Target sequence: MASKTFSFFALAIIAVFIHSGHADLQYTDCGSKTGTLEKVDMIPPCVTEVCTLPSGQNVTIKLTFKSNEVAKSVTAVVHGLIGGLPFPFPLPNPNACQDSGLTCPLQASTEYQYHEELPILSSYPKLAVTIKYELVDENKEDIVCVEIPSQIK

Starting binder, an 88-residue minibinder: MKAKELTKEEAKEALKEFLELVETDEGLIYTDEEELYYNFPFPGNMLIKLFNGKLYIVSSKGIKEYNLKNEKEKEEAKKILKKLLEKI

A model of the two together, with the target as the first chain:
Amino acid sequence: MASKTFSFFALAIIAVFIHSGHADLQYTDCGSKTGTLEKVDMIPPCVTEVCTLPSGQNVTIKLTFKSNEVAKSVTAVVHGLIGGLPFPFPLPNPNACQDSGLTCPLQASTEYQYHEELPILSSYPKLAVTIKYELVDENKEDIVCVEIPSQIK
Amino acid sequence: MKAKELTKEEAKEALKEFLELVETDEGLIYTDEEELYYNFPFPGNMLIKLFNGKLYIVSSKGIKEYNLKNEKEKEEAKKILKKLLEKI
Repeated sequence: MASKTFSFFALAIIAVFIHSGHADLQYTDCGSKTGTLEKVDMIPPCVTEVCTLPSGQNVTIKLTFKSNEVAKSVTAVVHGLIGGLPFPFPLPNPNACQDSGLTCPLQASTEYQYHEELPILSSYPKLAVTIKYELVDENKEDIVCVEIPSQIK
Repeated sequence: MKAKELTKEEAKEALKEFLELVETDEGLIYTDEEELYYNFPFPGNMLIKLFNGKLYIVSSKGIKEYNLKNEKEKEEAKKILKKLLEKI
């Protein structure tokens, strides 16, 4: 009776989860000063490098951020950058302290989830646009600033 | 800040406003201090902006820029604004 002990090297297979449905929205921080951007989401979901903005419809923008300041008021300001030129994309509700998921005053070192409807007016030209989305405090300082490459279709 | 979509009548008045400012030296002076901006559902989906001595017309075909300090470009800007006004 010969007992052979075989030591198998356990290959640690690092399971890399590649989620085709987990592609995050492509964005750039354009100068968040008194807050830290943590997450940017869109409804309908953006699953490509360039987000589709359907003409004549609303899209929901969601911003998760940490405020590093006490902010008494928060105003949302949106521009469409076309060839680098800013064009106002007005919100029906620019007061982020009302019905946007925030409770003002914002507290320092506190996480918030902002949401709002962005109308893609049927009058907007159908072309490539970068959405510049800012949350601005009472001193007109950017709490967060995000740029989202997009295409109006 | 013009947050609303223009009616047909408002679009006519906005185009006349742009045309008058392009035709006069007053447009060059005022555009150094403030911008004039409208989104146009008529005669087509456009964004028109006058700022810093330049007229910008943005459509699905791209951006047209007219430097109003240049007489040839100023005349071209007047022609396109008149054509847009006729289409309404």

The target is an MD-2-related lipid-recognition domain-containing protein from Strigamia maritima. The binder's strands lie against a greasy stretch of it, including Ile82, Leu85, Phe87 and Pro88, and against a loop carrying Ser122, Ser123, Tyr124 and Pro125. All structures here are computed, so every effect on binding is a prediction. Edits are always to the binder, and the residues they touch are the target's.

## Variant 1: Phe40→Tyr, Asn45→Tyr

Phe40, in the first strand, grazes Ser123. Loop residue Asn45 rests on that serine and hydrogen-bonds to the Ser122 backbone. How do two tyrosines affect binding?

Result: Negatively, most likely. No reliable pose emerges, so new contacts cannot be read. A bulky ring may be a poor substitute for Asn45's small amide. The starting design stays.

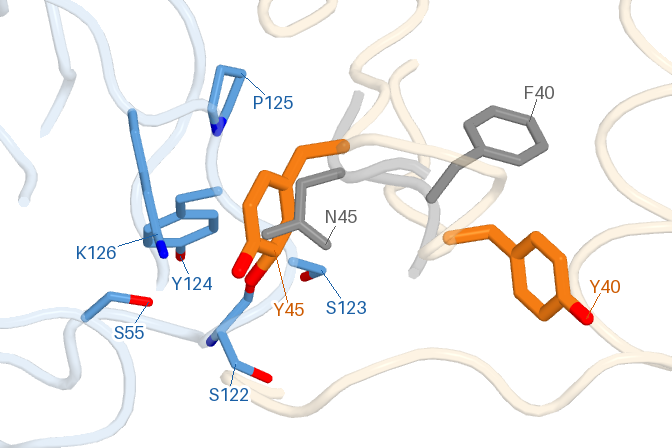
Asn45→Tyr and Phe40→Tyr near target Ser122 to Lys126, with old side chains gray, new ones orange and target residues blue. Dashes in these pictures mark polar contacts in a single prediction; the text counts only contacts that most of the models share.

## Variant 2: Lys4→Val, Glu5→Asp, Phe40→Ile

In the N-terminal loop, Lys4 has no lasting contact, while Glu5 hydrogen-bonds to Ser122 and leans on Ser123. Phe40 grazes Ser123. Do these edits weaken or strengthen the grip?

Result: They are predicted to strengthen it, and all are kept. Asp5 packs against Leu121 and Ser122 and hydrogen-bonds to both serine backbones and the Ser123 side chain. The binder's Ala3 gains Pro92, while Val4 and Ile40 make only glancing contact. The shorter acid plausibly fits the serine loop better, though it is not tested alone.

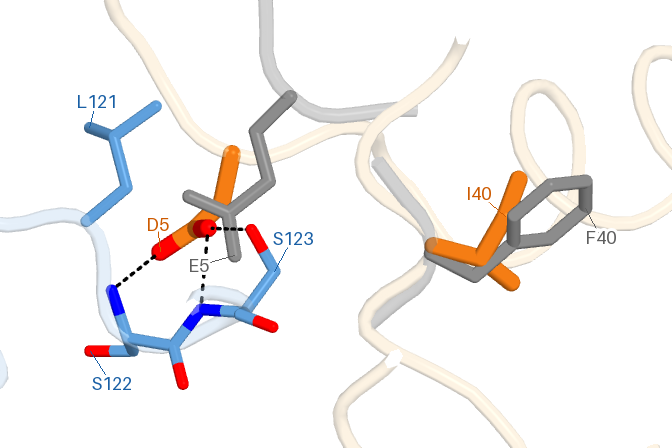
Glu5→Asp and Phe40→Ile beside target Leu121, Ser122 and Ser123.

## Variant 3: Ala3→Val, Asn39→Phe, Leu47→Met

Ala3 sits on Pro90 and Pro92. Asn39 hydrogen-bonds to Ser123 and touches Tyr124, and Leu47, in the second strand, spans Phe87, Tyr124 and Pro125. Do the edits reduce the hold?

Result: Yes, the predicted hold is reduced. Val3 adds Pro119 and Leu121, Phe39 swaps its hydrogen bond for contact with Phe89, and Met47 trades Tyr124 for Ile82. The binder's Tyr37 loses Phe87 and its bond to Pro88, and Met1 leaves Pro90. The added bulk may displace useful neighbors.

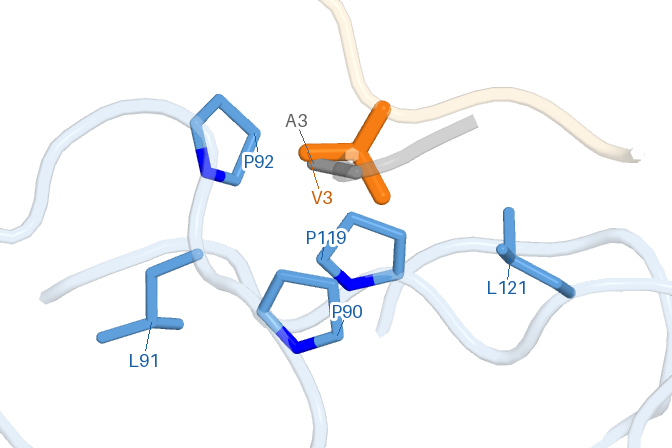
Ala3→Val among target Pro90, Leu91, Pro92, Pro119 and Leu121.

## Variant 4: Ala3→Met, Leu47→Ile

Ala3 again starts on Pro90 and Pro92, and Leu47 on Phe87, Tyr124 and Pro125. How does this pair alter the interaction?

Result: The modeled interaction is greatly diminished. Met3 adds Leu91, but Ile47 misses Tyr124. On the binder, Asp5 loses Ser122 and Tyr37 loses Phe87. Isoleucine branches closer to the backbone than leucine, so shape may matter as well as greasiness.

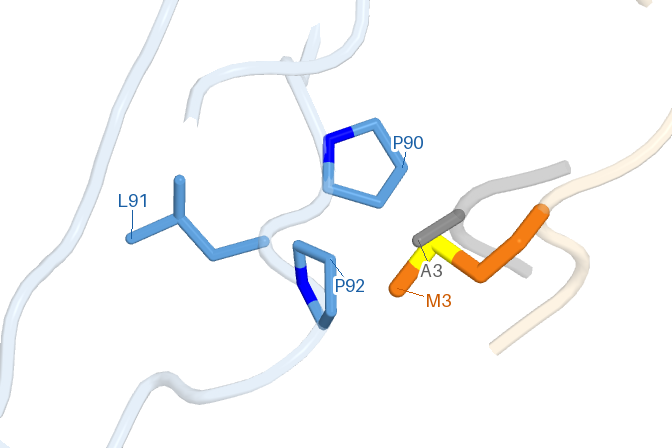
Ala3→Met against target Pro90, Leu91 and Pro92.

## Variant 5: Val4→Lys, Tyr37→Phe, Asn39→Pro

Val4 brushes Leu121. In the first strand, Tyr37 lies on Phe87 and Pro88 and bonds to the latter's backbone, while Asn39 bonds to Ser123 and touches Tyr124. What is the effect?

Result: Positive, by prediction, making this the best design so far. Phe37 and Pro39 keep the packing without those hydrogen bonds, and the restored Lys4 still brushes Leu121. Nonpolar side chains may suit these ring-rich surfaces, though no single edit can take the credit.

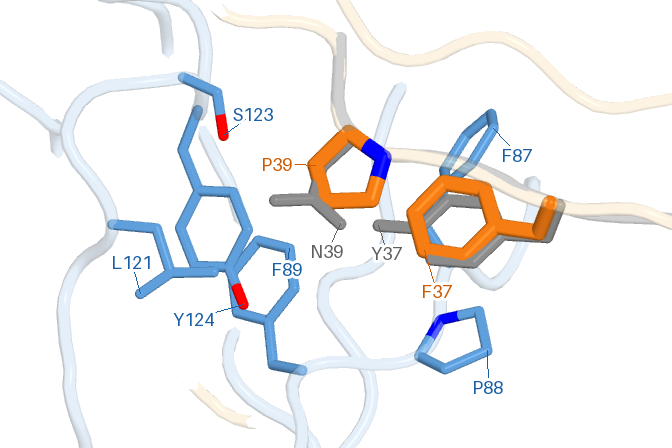
Tyr37→Phe and Asn39→Pro near target Phe87, Pro88, Ser123 and Tyr124.

## Variant 6: Gly27→Ala, Leu50→Val

Neither Gly27, in a loop, nor Leu50, in the second strand, steadily touches the target. If we change them, do we lose affinity?

Result: No, we are predicted to gain it, and both edits carry forward. The new residues make no steady contact either, so the interface offers no explanation. An effect on the binder's own fold is possible.

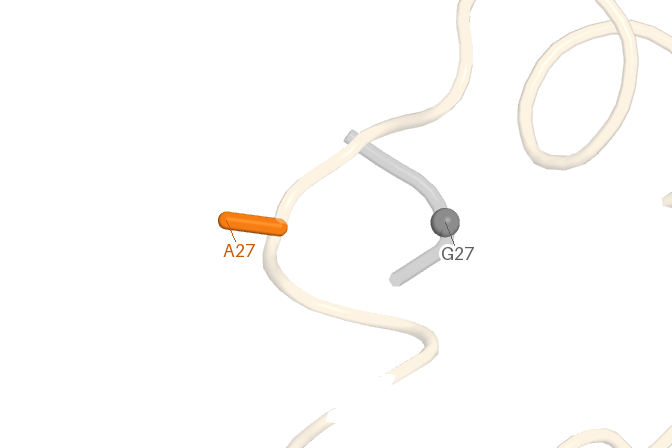
Gly27→Ala, with the old binder laid onto the new pose and no target residue close enough to draw.

## Variant 7: Ala3→Met, Asn45→Thr

Ala3 now touches Pro90, Leu91 and Pro92. Asn45 still rests on Ser123 and bonds to the Ser122 backbone. What is the impact on binding?

Result: Negative, most likely. Met3 reaches nothing new. Thr45 stays on Ser123 but drops the bond to Ser122, and a backbone hydrogen bond between the binder's Met46 and Ser123 also disappears. Threonine may be too short to stand in for the amide.

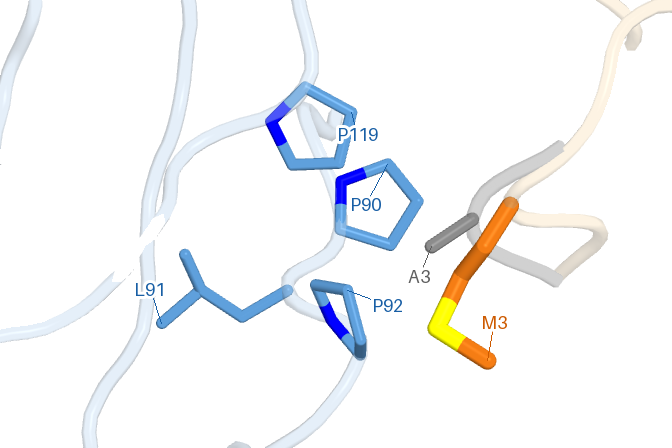
Ala3→Met beside target Pro90, Leu91, Pro92 and Pro119.

## Variant 8: Pro39→Met, Met46→Val, Tyr56→Leu

Pro39 packs against Tyr124, Met46 pairs backbone to backbone with Ser123, and Tyr56, in the third strand, covers Leu85. Does the grip weaken or strengthen?

Result: The predicted grip weakens sharply. The variant finds no dependable pose, and with three separate contact points changed, the cause is unresolved.

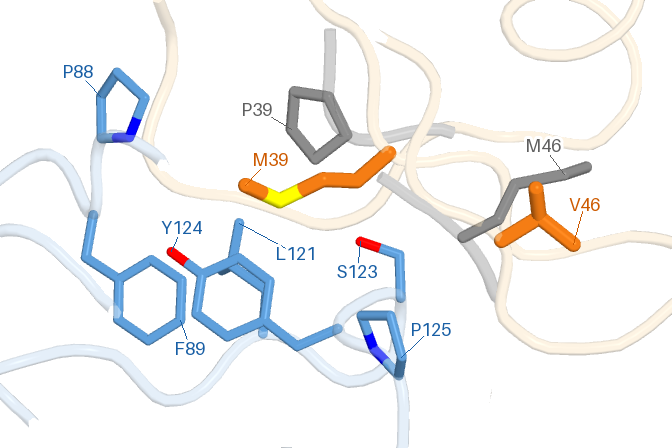
Pro39→Met and Met46→Val near target Phe89, Ser123, Tyr124 and Pro125.

## Variant 9: Met1→Tyr, Val58→Tyr

Met1 touches Pro90, and Val58, in the third strand, sits against Ile82 and Phe87. Do tyrosines here reduce the hold?

Result: Yes, the computed hold is much reduced. Tyr1 makes no steady contact. Tyr58 adds Leu85, but the binder's Ile63 loses it, Ala3 loses Leu91, and Met46 loses its backbone bond. The large ring may crowd a patch that valine already fills.

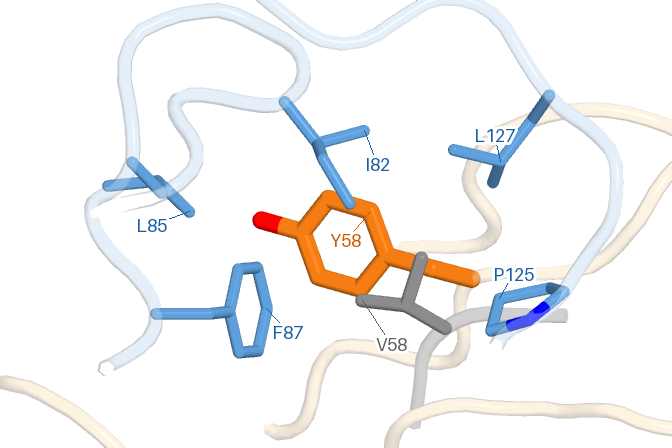
Val58→Tyr among target Ile82, Leu85 and Phe87.

## Variant 10: Leu47→Val, Ser60→Gly

Leu47 bridges Phe87, Tyr124 and Pro125, while loop residue Ser60 skims Pro125, Lys126 and Leu127. How does shrinking both alter the interaction?

Result: It is greatly diminished in the prediction. Val47 reaches only Phe87, and Gly60 skims Pro125 and Lys126. The binder's Glu35 picks up Pro88, but the Met46 bond and Ala3's contact with Leu91 go. Valine seems too short to join the two halves of the site.

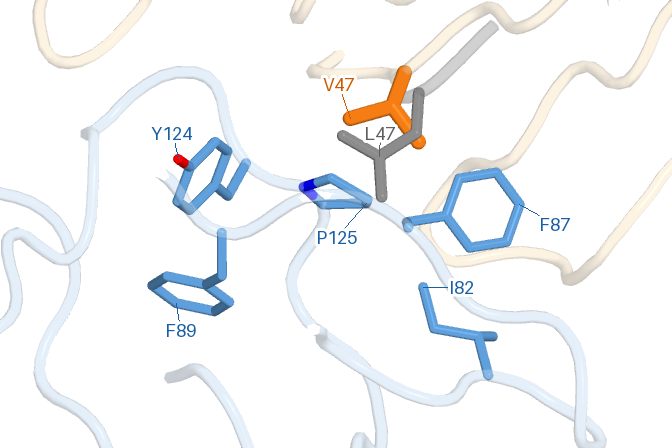
Leu47→Val near target Phe87, Tyr124 and Pro125.

## Variant 11: Asp5→Val, Leu47→Arg, Lys49→Leu

Asp5 bonds to the serine loop, and Leu47 lies on Phe87, Tyr124 and Pro125. Lys49 leans on Phe87 and bonds to the Pro86 backbone. What is the effect, in brief?

Result: Strongly negative, by prediction, with no trustworthy pose. Valine and leucine cannot make the side-chain hydrogen bonds they replace, and arginine brings charge to a greasy spot. Any of these could be responsible.

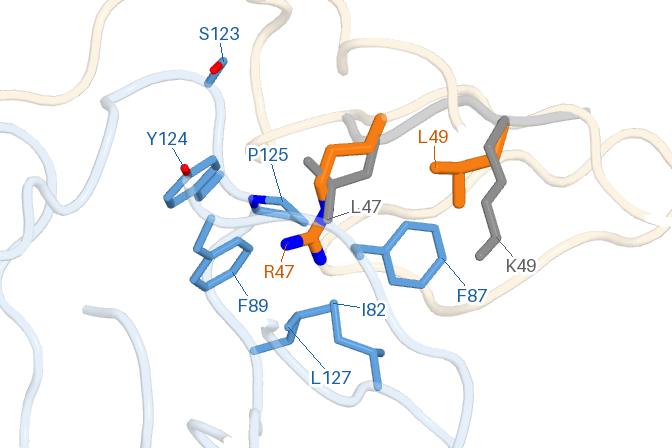
Leu47→Arg and Lys49→Leu near target Phe87, Tyr124 and Pro125, with the variant laid onto the earlier design's pose.

## Variant 12: Phe37→Met, Tyr56→Arg, Ser59→Leu

Phe37 lies on Phe87 and Pro88, Tyr56 covers Leu85, and loop residue Ser59 grazes Pro125 and Leu127. Do we lose affinity?

Result: Yes, predicted affinity falls steeply. The new residues keep those partners, and Arg56 adds Phe87. Elsewhere on the binder, Glu35 gains Pro88, Ile63 loses Leu85 and Ala3 loses Leu91. Flexible chains may cover this surface less snugly than aromatic rings.

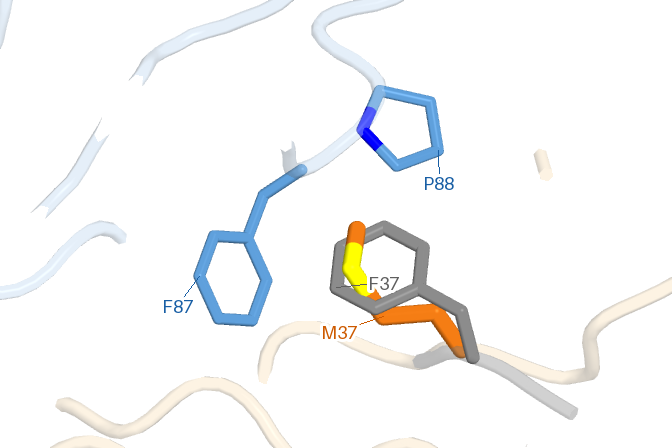
Phe37→Met against target Phe87 and Pro88.

## Variant 13: Asp5→Gly, Met46→Tyr

Asp5 hydrogen-bonds to both serines, and Met46's backbone bonds to Ser123. How would you describe the impact of replacing them?

Result: Very negative, most likely. Gly5 merely brushes Leu121 and Ser123, Tyr46 only skims Ser123 and Pro125, and Ala3 slips off Leu91. Both edited positions lose their hydrogen bonds, which probably loosens the hold on the serine loop.

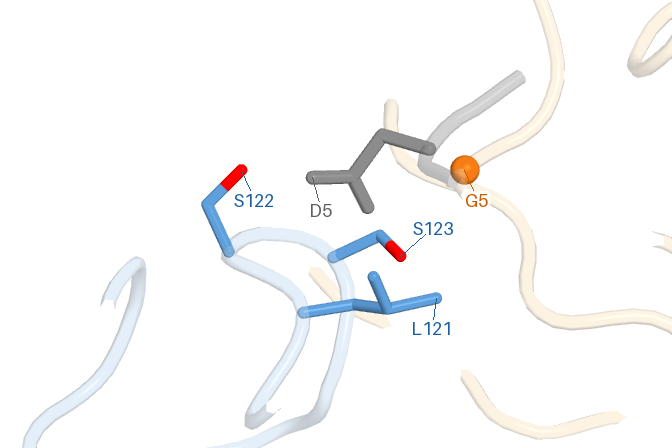
Asp5→Gly beside target Leu121, Ser122 and Ser123.

## Variant 14: Asn45→Leu, Met46→Val, Ile63→Val

Asn45 and Met46 bond to the backbones of Ser122 and Ser123, respectively. Ile63, in the fourth strand, touches Ile82 and Leu85. Is the grip weaker or stronger?

Result: Much weaker, as modeled. Leu45 spreads along Ser123 to Lys126 and the binder's Glu35 gains Pro88, but both hydrogen bonds vanish and Val63 falls short of Leu85. Wider packing apparently cannot make up for those losses.

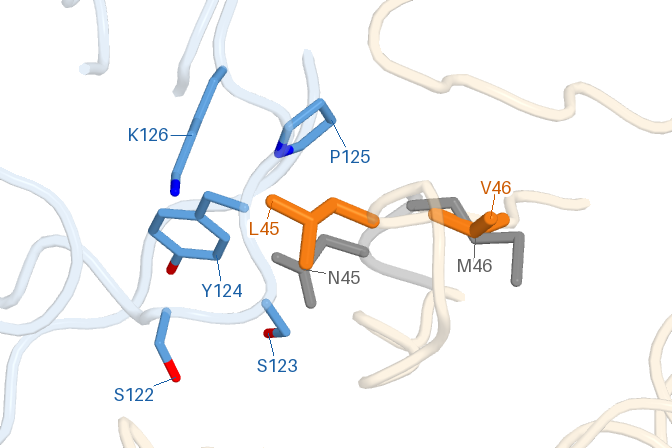
Asn45→Leu and Met46→Val along target Ser122 to Lys126.

## Variant 15: Ala3→Thr, Pro41→Ala, Ser59→Tyr

Ala3 nestles against Pro90, Leu91 and Pro92. Loop residue Pro41 rests on Ser123, and Ser59 grazes Pro125 and Leu127. Do these edits reduce the hold?

Result: Yes, the predicted hold drops considerably. Thr3 loses Leu91, while Ala41 and Tyr59 keep the old contacts. The binder's Pro39 even gains Leu121, and Tyr56 gains Phe87. The contacts hardly explain so large a drop, though losing proline may loosen its loop.

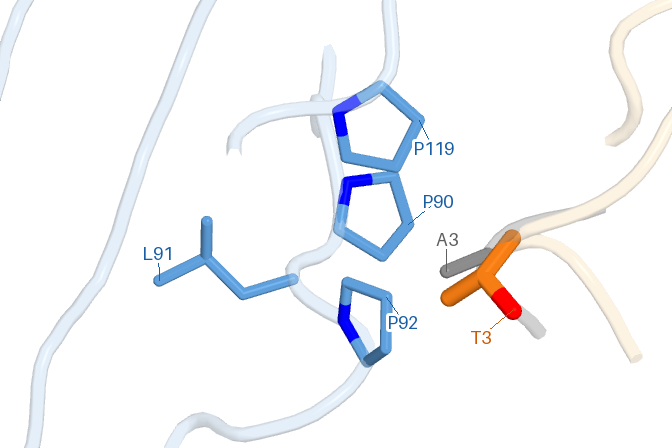
Ala3→Thr near target Pro90, Leu91 and Pro92.

## Variant 16: Asp5→Glu, Val58→Ile

Asp5 packs on Leu121 and Ser122 and bonds to both serines, while Val58 meets Ile82 and Phe87. How does adding one carbon to each alter the interaction?

Result: The predicted interaction is greatly diminished. Both keep their partners, and Glu5 adds a bond to the Ser122 side chain. Yet the binder's Ala3 loses Leu91 and Pro92, and Pro41 leaves Ser123. The longer side chains may push neighboring loops away.

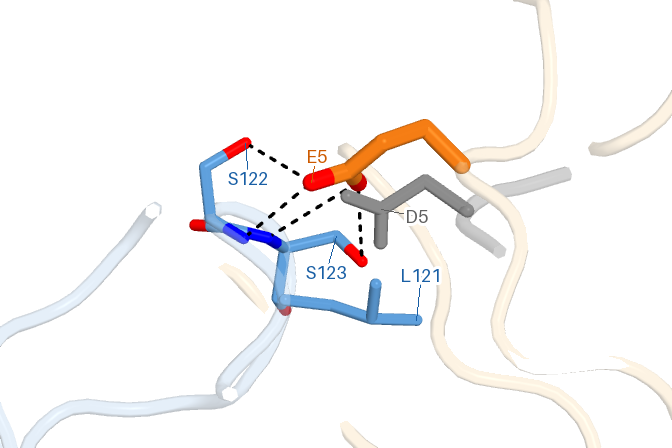
Asp5→Glu beside target Leu121, Ser122 and Ser123.

## What the target wants

Variant 6 is the best overall, with a confidently modeled interface and far better predicted binding than the start. It carries Glu5→Asp, Gly27→Ala, Tyr37→Phe, Asn39→Pro, Phe40→Ile and Leu50→Val.

Its sequence: MKAKDLTKEEAKEALKEFLELVETDEALIYTDEEELFYPIPFPGNMLIKVFNGKLYIVSSKGIKEYNLKNEKEKEEAKKILKKLLEKI

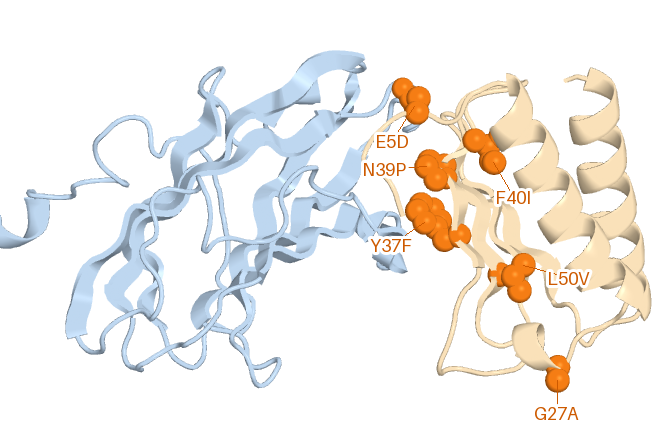
The final complex, with the target pale blue, the binder pale orange and side chains that differ from the start as orange spheres.

Edits always came in groups, so lessons about single positions are inferences. Over the target's greasy stretch, the predictions favor closely fitted packing from binder Phe37, Tyr56, Val58 and Ile63, with Lys49 bonding to the Pro86 backbone. Leucine at binder position 47 has the reach to link target Phe87 with Tyr124 and Pro125.

At the target's serine loop, they favor short polar side chains, Asp5 and Asn45, backed by Met46's backbone bond and compact packing from Pro39 and Pro41. Near target Pro90 to Pro92, they favor a small Ala3, with Met1 alongside.

They disfavor extra bulk at binder positions 3 and 58, replacing Leu47, and giving up the hydrogen bonds at 5, 45 and 46. Touching more of the target is no help in itself when neighboring contacts are lost.